Researcher: A methionine sits on a strand in the middle of this site, with polar side chains close by. The target is a carboxypeptidase regulatory-like domain-containing protein from Pirellulaceae.

Its sequence is: MKRLSAFLFHRRWALAFAVLLTSGCGDGKTSDTYSVSGNITYDGKPLPRGNIMFSPDASANNKGPGAIAEIKDGKYQTLPEKGVTGGSYVLTINGYDGVPIPSGEGGMNEMGKPLFQSYDTKVDLPKEDTQHDIEVPKQK

The starting design, a three-helix minibinder of 66 residues, is: SIEEELRRKAKEVLDQYLRDGDEDALNDFKKWIKKFLKERGYEKTDKEVQEIFFQLLLWAFRLLLQ

In silico complex, binder last:
Amino acid sequence: MKRLSAFLFHRRWALAFAVLLTSGCGDGKTSDTYSVSGNITYDGKPLPRGNIMFSPDASANNKGPGAIAEIKDGKYQTLPEKGVTGGSYVLTINGYDGVPIPSGEGGMNEMGKPLFQSYDTKVDLPKEDTQHDIEVPKQK
Amino acid sequence: SIEEELRRKAKEVLDQYLRDGDEDALNDFKKWIKKFLKERGYEKTDKEVQEIFFQLLLWAFRLLLQ
Repeated sequence: MKRLSAFLFHRRWALAFAVLLTSGCGDGKTSDTYSVSGNITYDGKPLPRGNIMFSPDASANNKGPGAIAEIKDGKYQTLPEKGVTGGSYVLTINGYDGVPIPSGEGGMNEMGKPLFQSYDTKVDLPKEDTQHDIEVPKQK
Repeated sequence: SIEEELRRKAKEVLDQYLRDGDEDALNDFKKWIKKFLKERGYEKTDKEVQEIFFQLLLWAFRLLLQ
């Protein structure tokens, strides 16, 4: 009785990997923002009061929300939910002496007098919470 | 009042800036302040407009801290 060689069907060991569920369509409207904080000085001294405006640098093709931080006692921090999205930024810095002055209509301007004209500087910011120290040079 | 309208505009401009990062909106606001006051009989220098602009933005920013 001749028995044919049984060529067993090689068991196909298929590695079934789950299809990748990650599609990149969650972009744009709900972007993560990252805090920026640091020390800030004017002419080597802590800047008493002021503000910093963080504008995405359109000339470097950066886009996204703006951010702002108040300067107090030589320190600043953006609000946690209103930070930056990273990339190239133009920082516009305004600083004041922190000595309250009358504001005219019976109030007080607690910021005081400006120490310098608006100072612009460019910075590249990472896509993470970061510390960035700023020196505003003595102007004119 | 003039002050109430200035403050309302400042909040609108700051909210827009915080959404879209349009620095031109801030520069346009300074020009708008100068024109708005001139139309109401208050001639301001560019330096005076700059100070008004910063006070309005600071006021609007402090609303975000509440």

How do they meet?

Modeller: Every structure and binding outcome here is computed, with no measurement behind it. The binder's Y17, on helix 1, and L57, on helix 3, both rest against that methionine, target M53. Helix 2 touches target S55, while the end of helix 3 reaches target I68, E70 and L79.

Researcher: What does E51K+L57G do in the binder's third helix?

Modeller: Predicted binding is reduced. In the start, E51 lies against target P114 and L57 against target M53, but this candidate cannot be placed reliably, so its contacts are unknown. Glycine removes a hydrophobic side chain and tends to loosen helices, though the charge reversal may also contribute. The start remains the current lead.

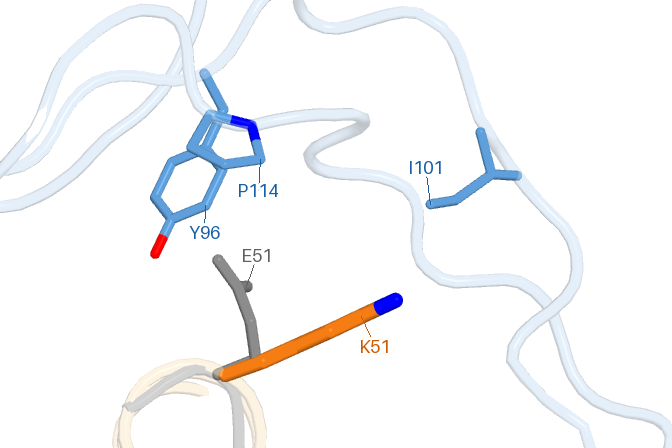
E51K overlaid on the earlier pose near target Y96, I101 and P114, with the old side chain gray, the new one orange and target residues blue. In every panel, a dashed line is a polar contact in that particular model; the text follows the consensus of the predictions, so the two can differ.

Researcher: And F54N, on the same helix?

Modeller: The predicted effect is strongly positive. Phenylalanine leans on target N94; asparagine keeps that contact, meets target Y96, and hydrogen-bonds to both Y96 and target N51. This polar patch seems to prefer a compact amide that can donate and accept hydrogen bonds. The candidate becomes the current lead.

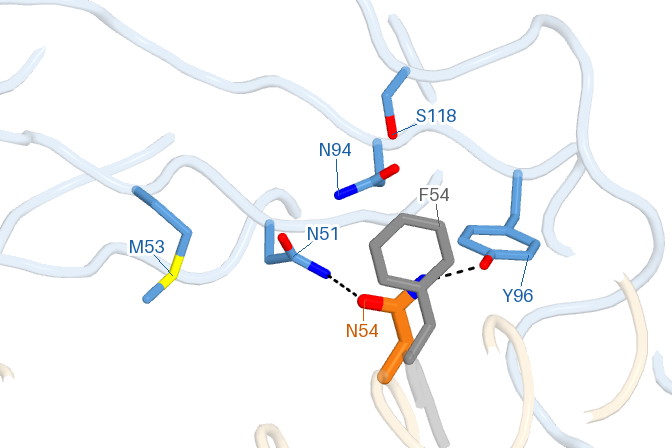
F54N beside target N51, N94 and Y96.

Researcher: What about E23R, in helix 2?

Modeller: Predicted binding is improved, and the mutation is carried forward. Glutamate hydrogen-bonds to target T92 but puts a negative charge near target D120. Arginine gives up that bond, forms a salt bridge with D120, and touches target V90 as well as S55. Relief of charge repulsion is a plausible reason for the gain.

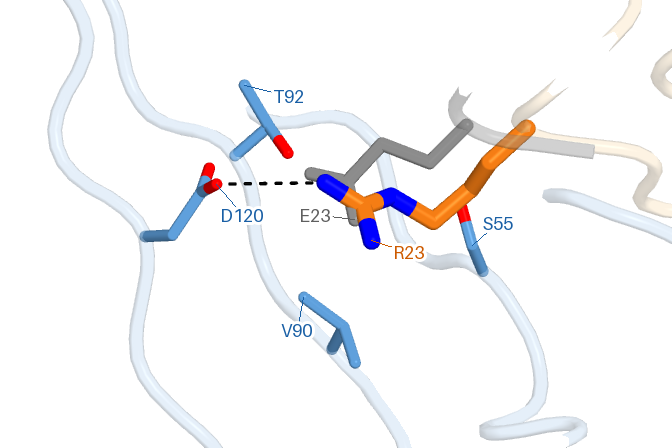
E23R among target S55, V90, T92 and D120.

Researcher: How does Q55H fare in helix 3?

Modeller: It leaves predicted binding essentially unchanged. Glutamine only grazes target N109, and histidine finds no lasting partner, so little is lost or gained. The current lead keeps Q55.

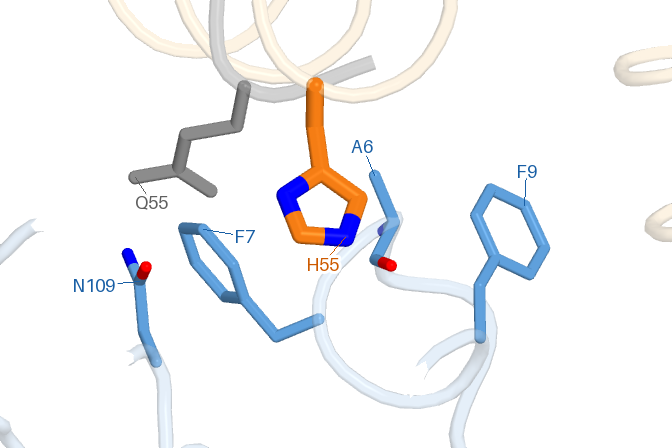
Q55H with target A6, F7, F9 and N109.

Researcher: Suppose the binder takes E3N+R23T.

Modeller: Predicted binding is about the same, and neither mutation is kept. Near the start of helix 1, N3 loses a faint contact with target E105. T23 merely brushes target S55, without arginine's contacts to target V90 and D120. Unless the mutations offset each other, avoiding a negative charge at 23 may matter more than making the salt bridge.

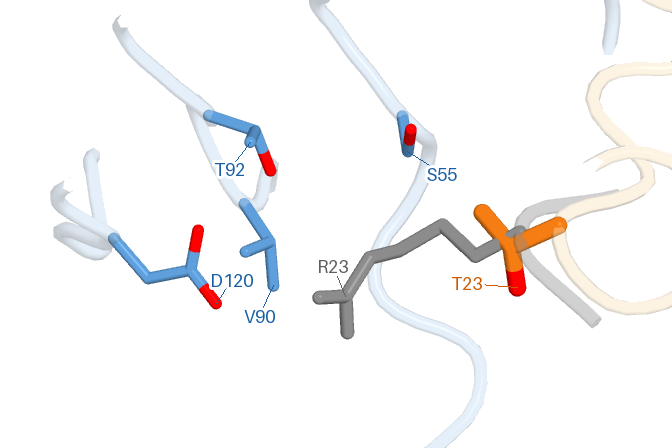
R23T near target S55, V90 and D120.

Researcher: What comes of L14F+Q55L, in helices 1 and 3?

Modeller: The pair improves predicted binding and joins the current lead. L55 settles against target N109, which glutamine hardly reaches. F14 has no stable target contact in this model, whereas leucine skims target I68. Elsewhere, binder Y17 and L18 gain contact with I68, and binder L57 with target N51. That suggests a snugger overall fit, but neither mutation can take the credit alone.

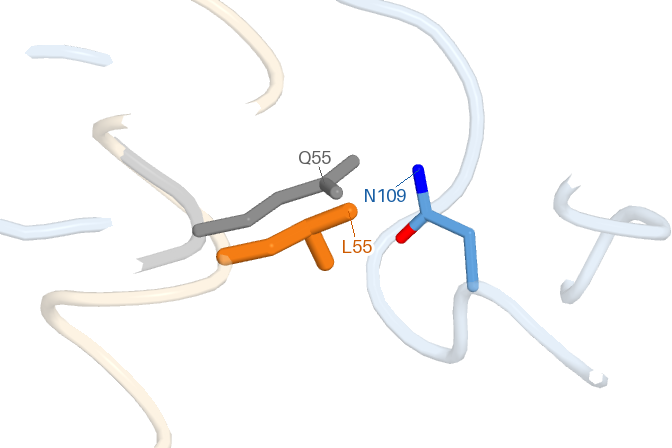
Q55L next to target N109.

Researcher: And Y17M+R62K, on those same two helices?

Modeller: Predicted binding is sharply reduced, so both are dropped. M17 still touches target M53 and G66 and keeps the backbone hydrogen bond to G66. It loses tyrosine's packing with target S55 and I68 and its hydrogen bonds to target F54 and S55. K62 retains the salt bridge to target E110 but not the one to E70. Either loss could matter.

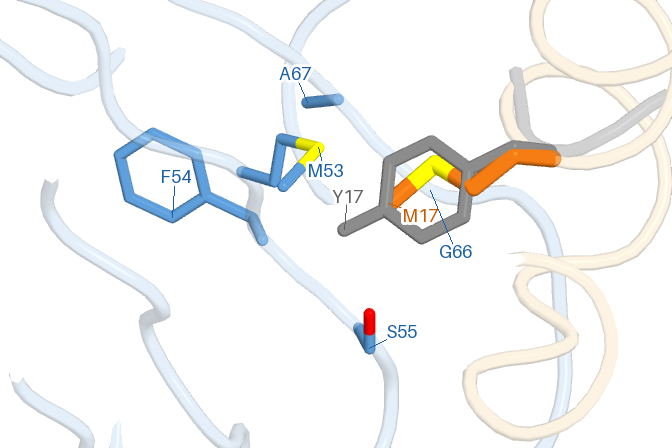
Y17M near target M53, F54, S55 and G66, with the old binder overlaid on the new pose.

Researcher: What happens with the neighboring mutations Y17N+L18F?

Modeller: The predicted effect is strongly negative. In the current lead, Y17 spans target M53, S55, G66 and I68, while L18 lies against target A67 and I68. The candidate has no dependable pose to compare. Asparagine may be too small and polar to replace the ring, or phenylalanine may crowd its surroundings. Neither is adopted.

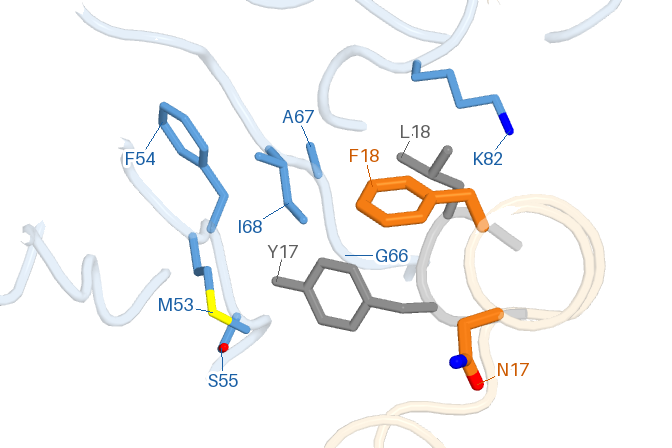
Y17N+L18F with target M53, S55, G66, A67 and I68.

Researcher: How about G21W, in the loop after helix 1?

Modeller: Predicted binding falls steeply, and glycine stays. G21 makes a backbone hydrogen bond with target G64. Tryptophan instead spreads over target P56 and P65 through I68, and the binder shifts. Binder Q50 and N54 gain hydrogen bonds to target S118, but Y17 loses its bonds to the backbone of target F54 and S55. The added bulk appears to push the binder out of a better position.

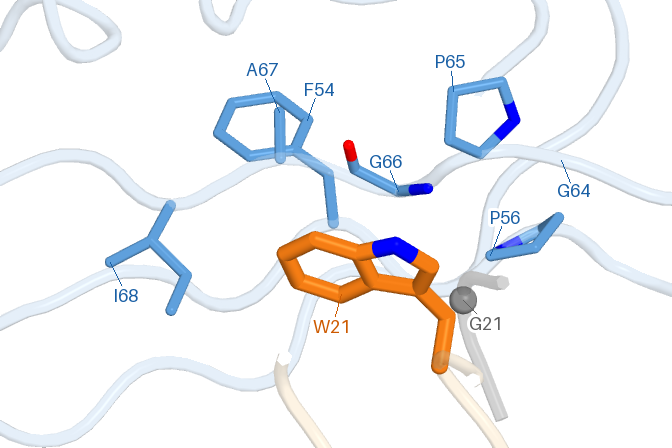
G21W beside target P56 and the stretch from G64 to I68.

Researcher: Back in helix 3, what does E51M+N54Y give?

Modeller: A large reduction in predicted binding, so the current lead stands. E51 hydrogen-bonds to target Y96, and N54 to target N51, N94 and Y96. All those bonds disappear: M51 makes only glancing contacts, and Y54 simply rests on N51 and Y96. Binder R62 also loses its salt bridge to target E70. Packing alone seems a poor substitute for polar partners here.

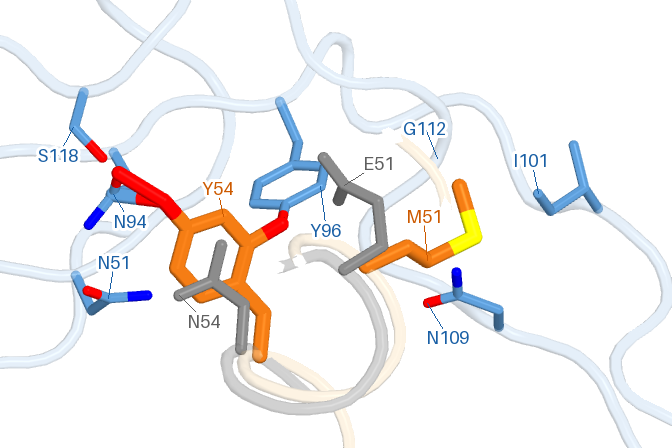
E51M+N54Y around target N51, N94, Y96 and N109.

Researcher: And Y42R, in the loop before helix 3?

Modeller: Predicted binding is effectively unchanged. Neither side chain holds a contact with the target, which fits a position away from the interface. Binder E3 comes near the similarly charged target E105, at no evident cost. Y42 is retained.

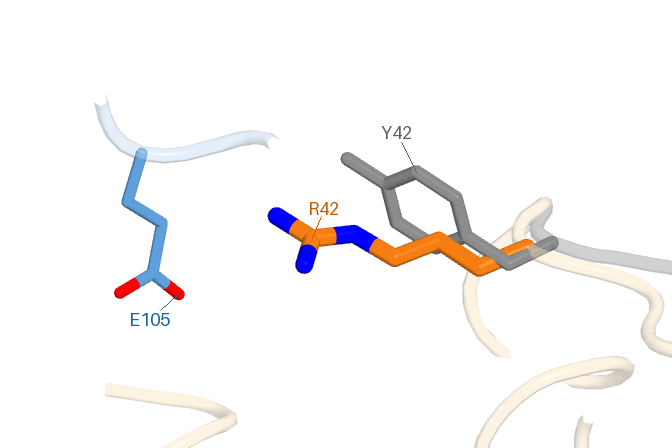
Y42R shown with target E105.

Researcher: What about Y17S+Y42N?

Modeller: This candidate has greatly reduced predicted binding and is set aside. Its placement is too uncertain to read contacts from. Since Y42 has no regular target partner and tolerates arginine, the likelier cause is serine, which is too short to cover the surface around target M53 as Y17 does.

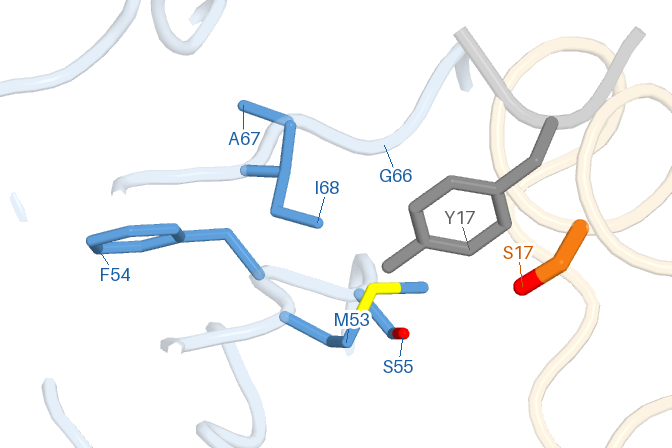
Y17S near target M53, F54, S55 and G66.

Researcher: What is the outcome for E3F?

Modeller: There is no real change in predicted binding. E3 has no persistent contact in the current lead, while phenylalanine lies against target E105. A ring beside a charged residue at the periphery probably offers little, and the mutation is not kept.

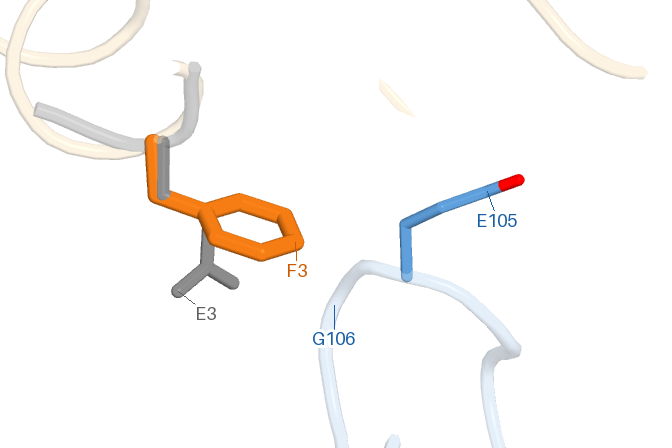
E3F beside target E105 and G106.

Researcher: How does E51T+F61I do, at opposite ends of helix 3?

Modeller: The predicted effect is positive, making this the current lead. T51 preserves the hydrogen bond and packing with target Y96 but leaves target P114. I61 keeps target I68 and E70 while releasing A69 and L79. Binder N54 gains target M111 but loses its hydrogen bond to target N94, and binder L18 and L58 shed some packing. These contacts do not readily explain the improvement.

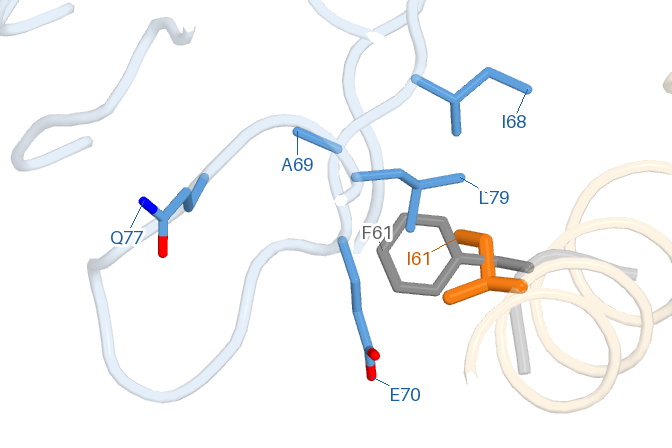
F61I among target I68, A69, E70 and L79.

Researcher: And R19L, at the end of helix 1?

Modeller: Predicted binding stays level. Both side chains only skim target G64 and P65, so leucine apparently finds little to bury itself against. Binder L58 loses contact with target E70 without an obvious penalty. R19 remains.

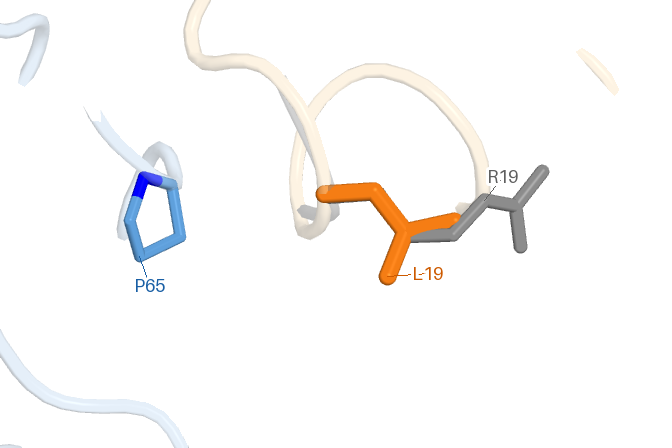
R19L next to target P65.

Researcher: What does R62N do on its own?

Modeller: It leaves predicted binding about where it is. In the current lead, R62 forms a salt bridge with target E110 but also sits near the positive target R49. Asparagine has neither interaction and just brushes target E70, so losing an attraction and a repulsion may cancel out. The current lead keeps arginine.

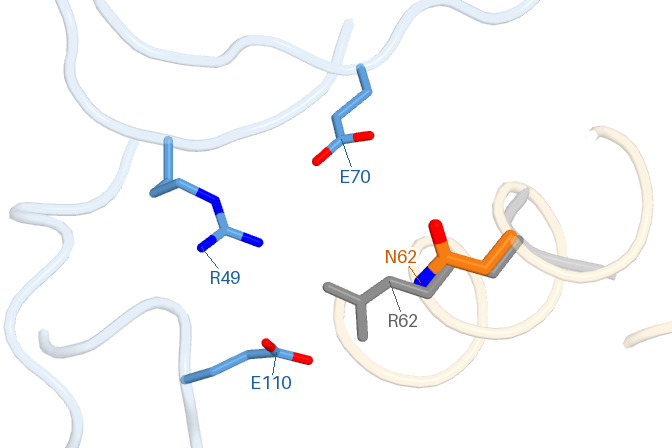
R62N with target R49, E70 and E110.

Researcher: And the adjacent pair I61Y+R62P?

Modeller: Predicted binding is reduced, and the pair is discarded. Y61 keeps target I68 and trades E70 for L79, while P62 has no stable partner. Binder L63 gains contacts, but F14 and L57 both come away from target M53, and L64 from target L79. Proline may distort helix 3, although tyrosine's share cannot be separated.

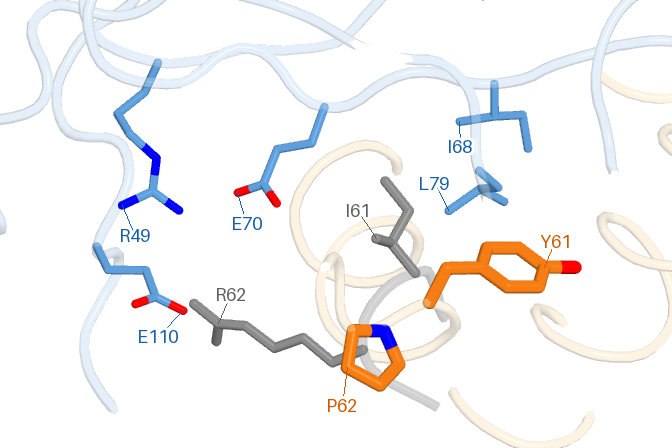
I61Y+R62P near target R49, I68, E70, L79 and E110.

Researcher: What happens with Y17F?

Modeller: Predicted binding is roughly unchanged. Without the hydroxyl, the hydrogen bonds to target F54 and S55 vanish, yet the ring still covers target M53, S55, G66 and I68, and the backbone bond to G66 survives. Binder L18 also picks up target A67 and K82. Set beside the methionine, asparagine and serine candidates, this suggests the ring matters more than its hydroxyl. Y17 stays.

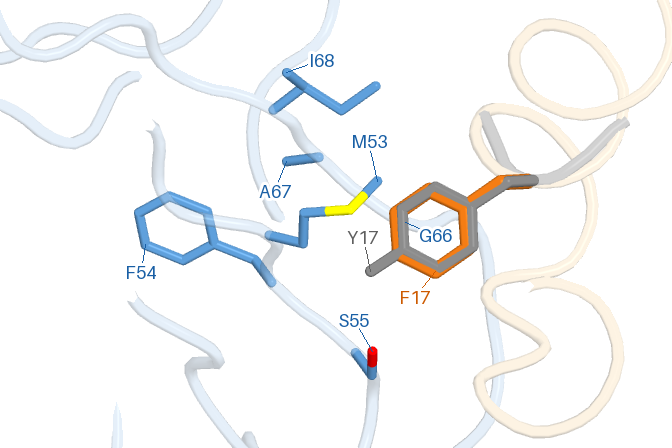
Y17F against target M53, S55, G66 and I68.

Researcher: How about R23Y+I61T?

Modeller: The predicted effect is negative, so neither is carried forward. Y23 touches target T92 in place of S55, V90 and the D120 salt bridge. T61 meets target L79 instead of I68 and E70. Binder F14 also loses target M53, and N54 loses target M111. Because the earlier T23 candidate manages without the salt bridge, tyrosine's bulk or the lost hydrophobic packing at 61 seems a likelier cause.

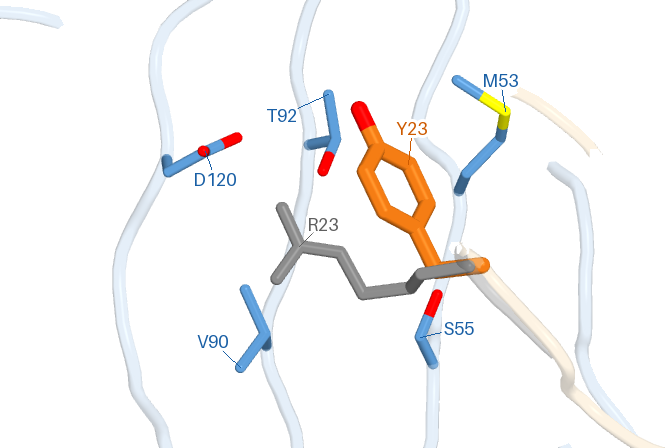
R23Y among target S55, V90, T92 and D120.

Researcher: Which design ranks highest overall?

Modeller: The one carrying L14F+E23R+E51T+F54N+Q55L+F61I. Its predicted binding is greatly improved over the start, and its interface is modelled with confidence.

Its sequence is: SIEEELRRKAKEVFDQYLRDGDRDALNDFKKWIKKFLKERGYEKTDKEVQTIFNLLLLWAIRLLLQ

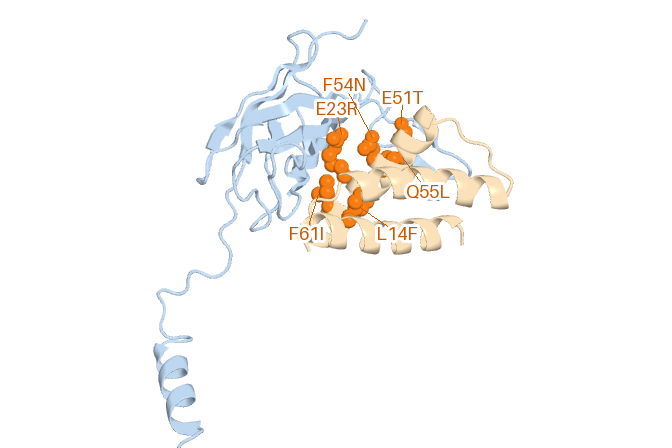
The whole final complex, with the target pale blue, the binder pale orange and side chains that differ from the start as orange spheres.

Researcher: What does this target want from a binder, then?

Modeller: The predictions favor an aromatic ring, tyrosine or phenylalanine, at binder position 17, with hydrophobic F14, L26, F53 and L57 joining it around target M53. They favor asparagine at 54, the clearest single gain, for hydrogen bonds to target N51 and Y96, with a polar partner such as threonine at 51. At 23, near target D120, arginine is preferred to glutamate, and threonine appears tolerable. Leucine at 55 and isoleucine at 61 suit the surfaces at target N109 and I68 respectively, though each arrives with another mutation. Binder positions 3, 19 and 42 look permissive, and 62 accepts asparagine.

The predictions argue against an acid at 23, a large ring at 54, and bulk in place of glycine at 21. With less certainty, because the mutations come in pairs, they also disfavor losing the ring at 17 and putting glycine or proline into helix 3.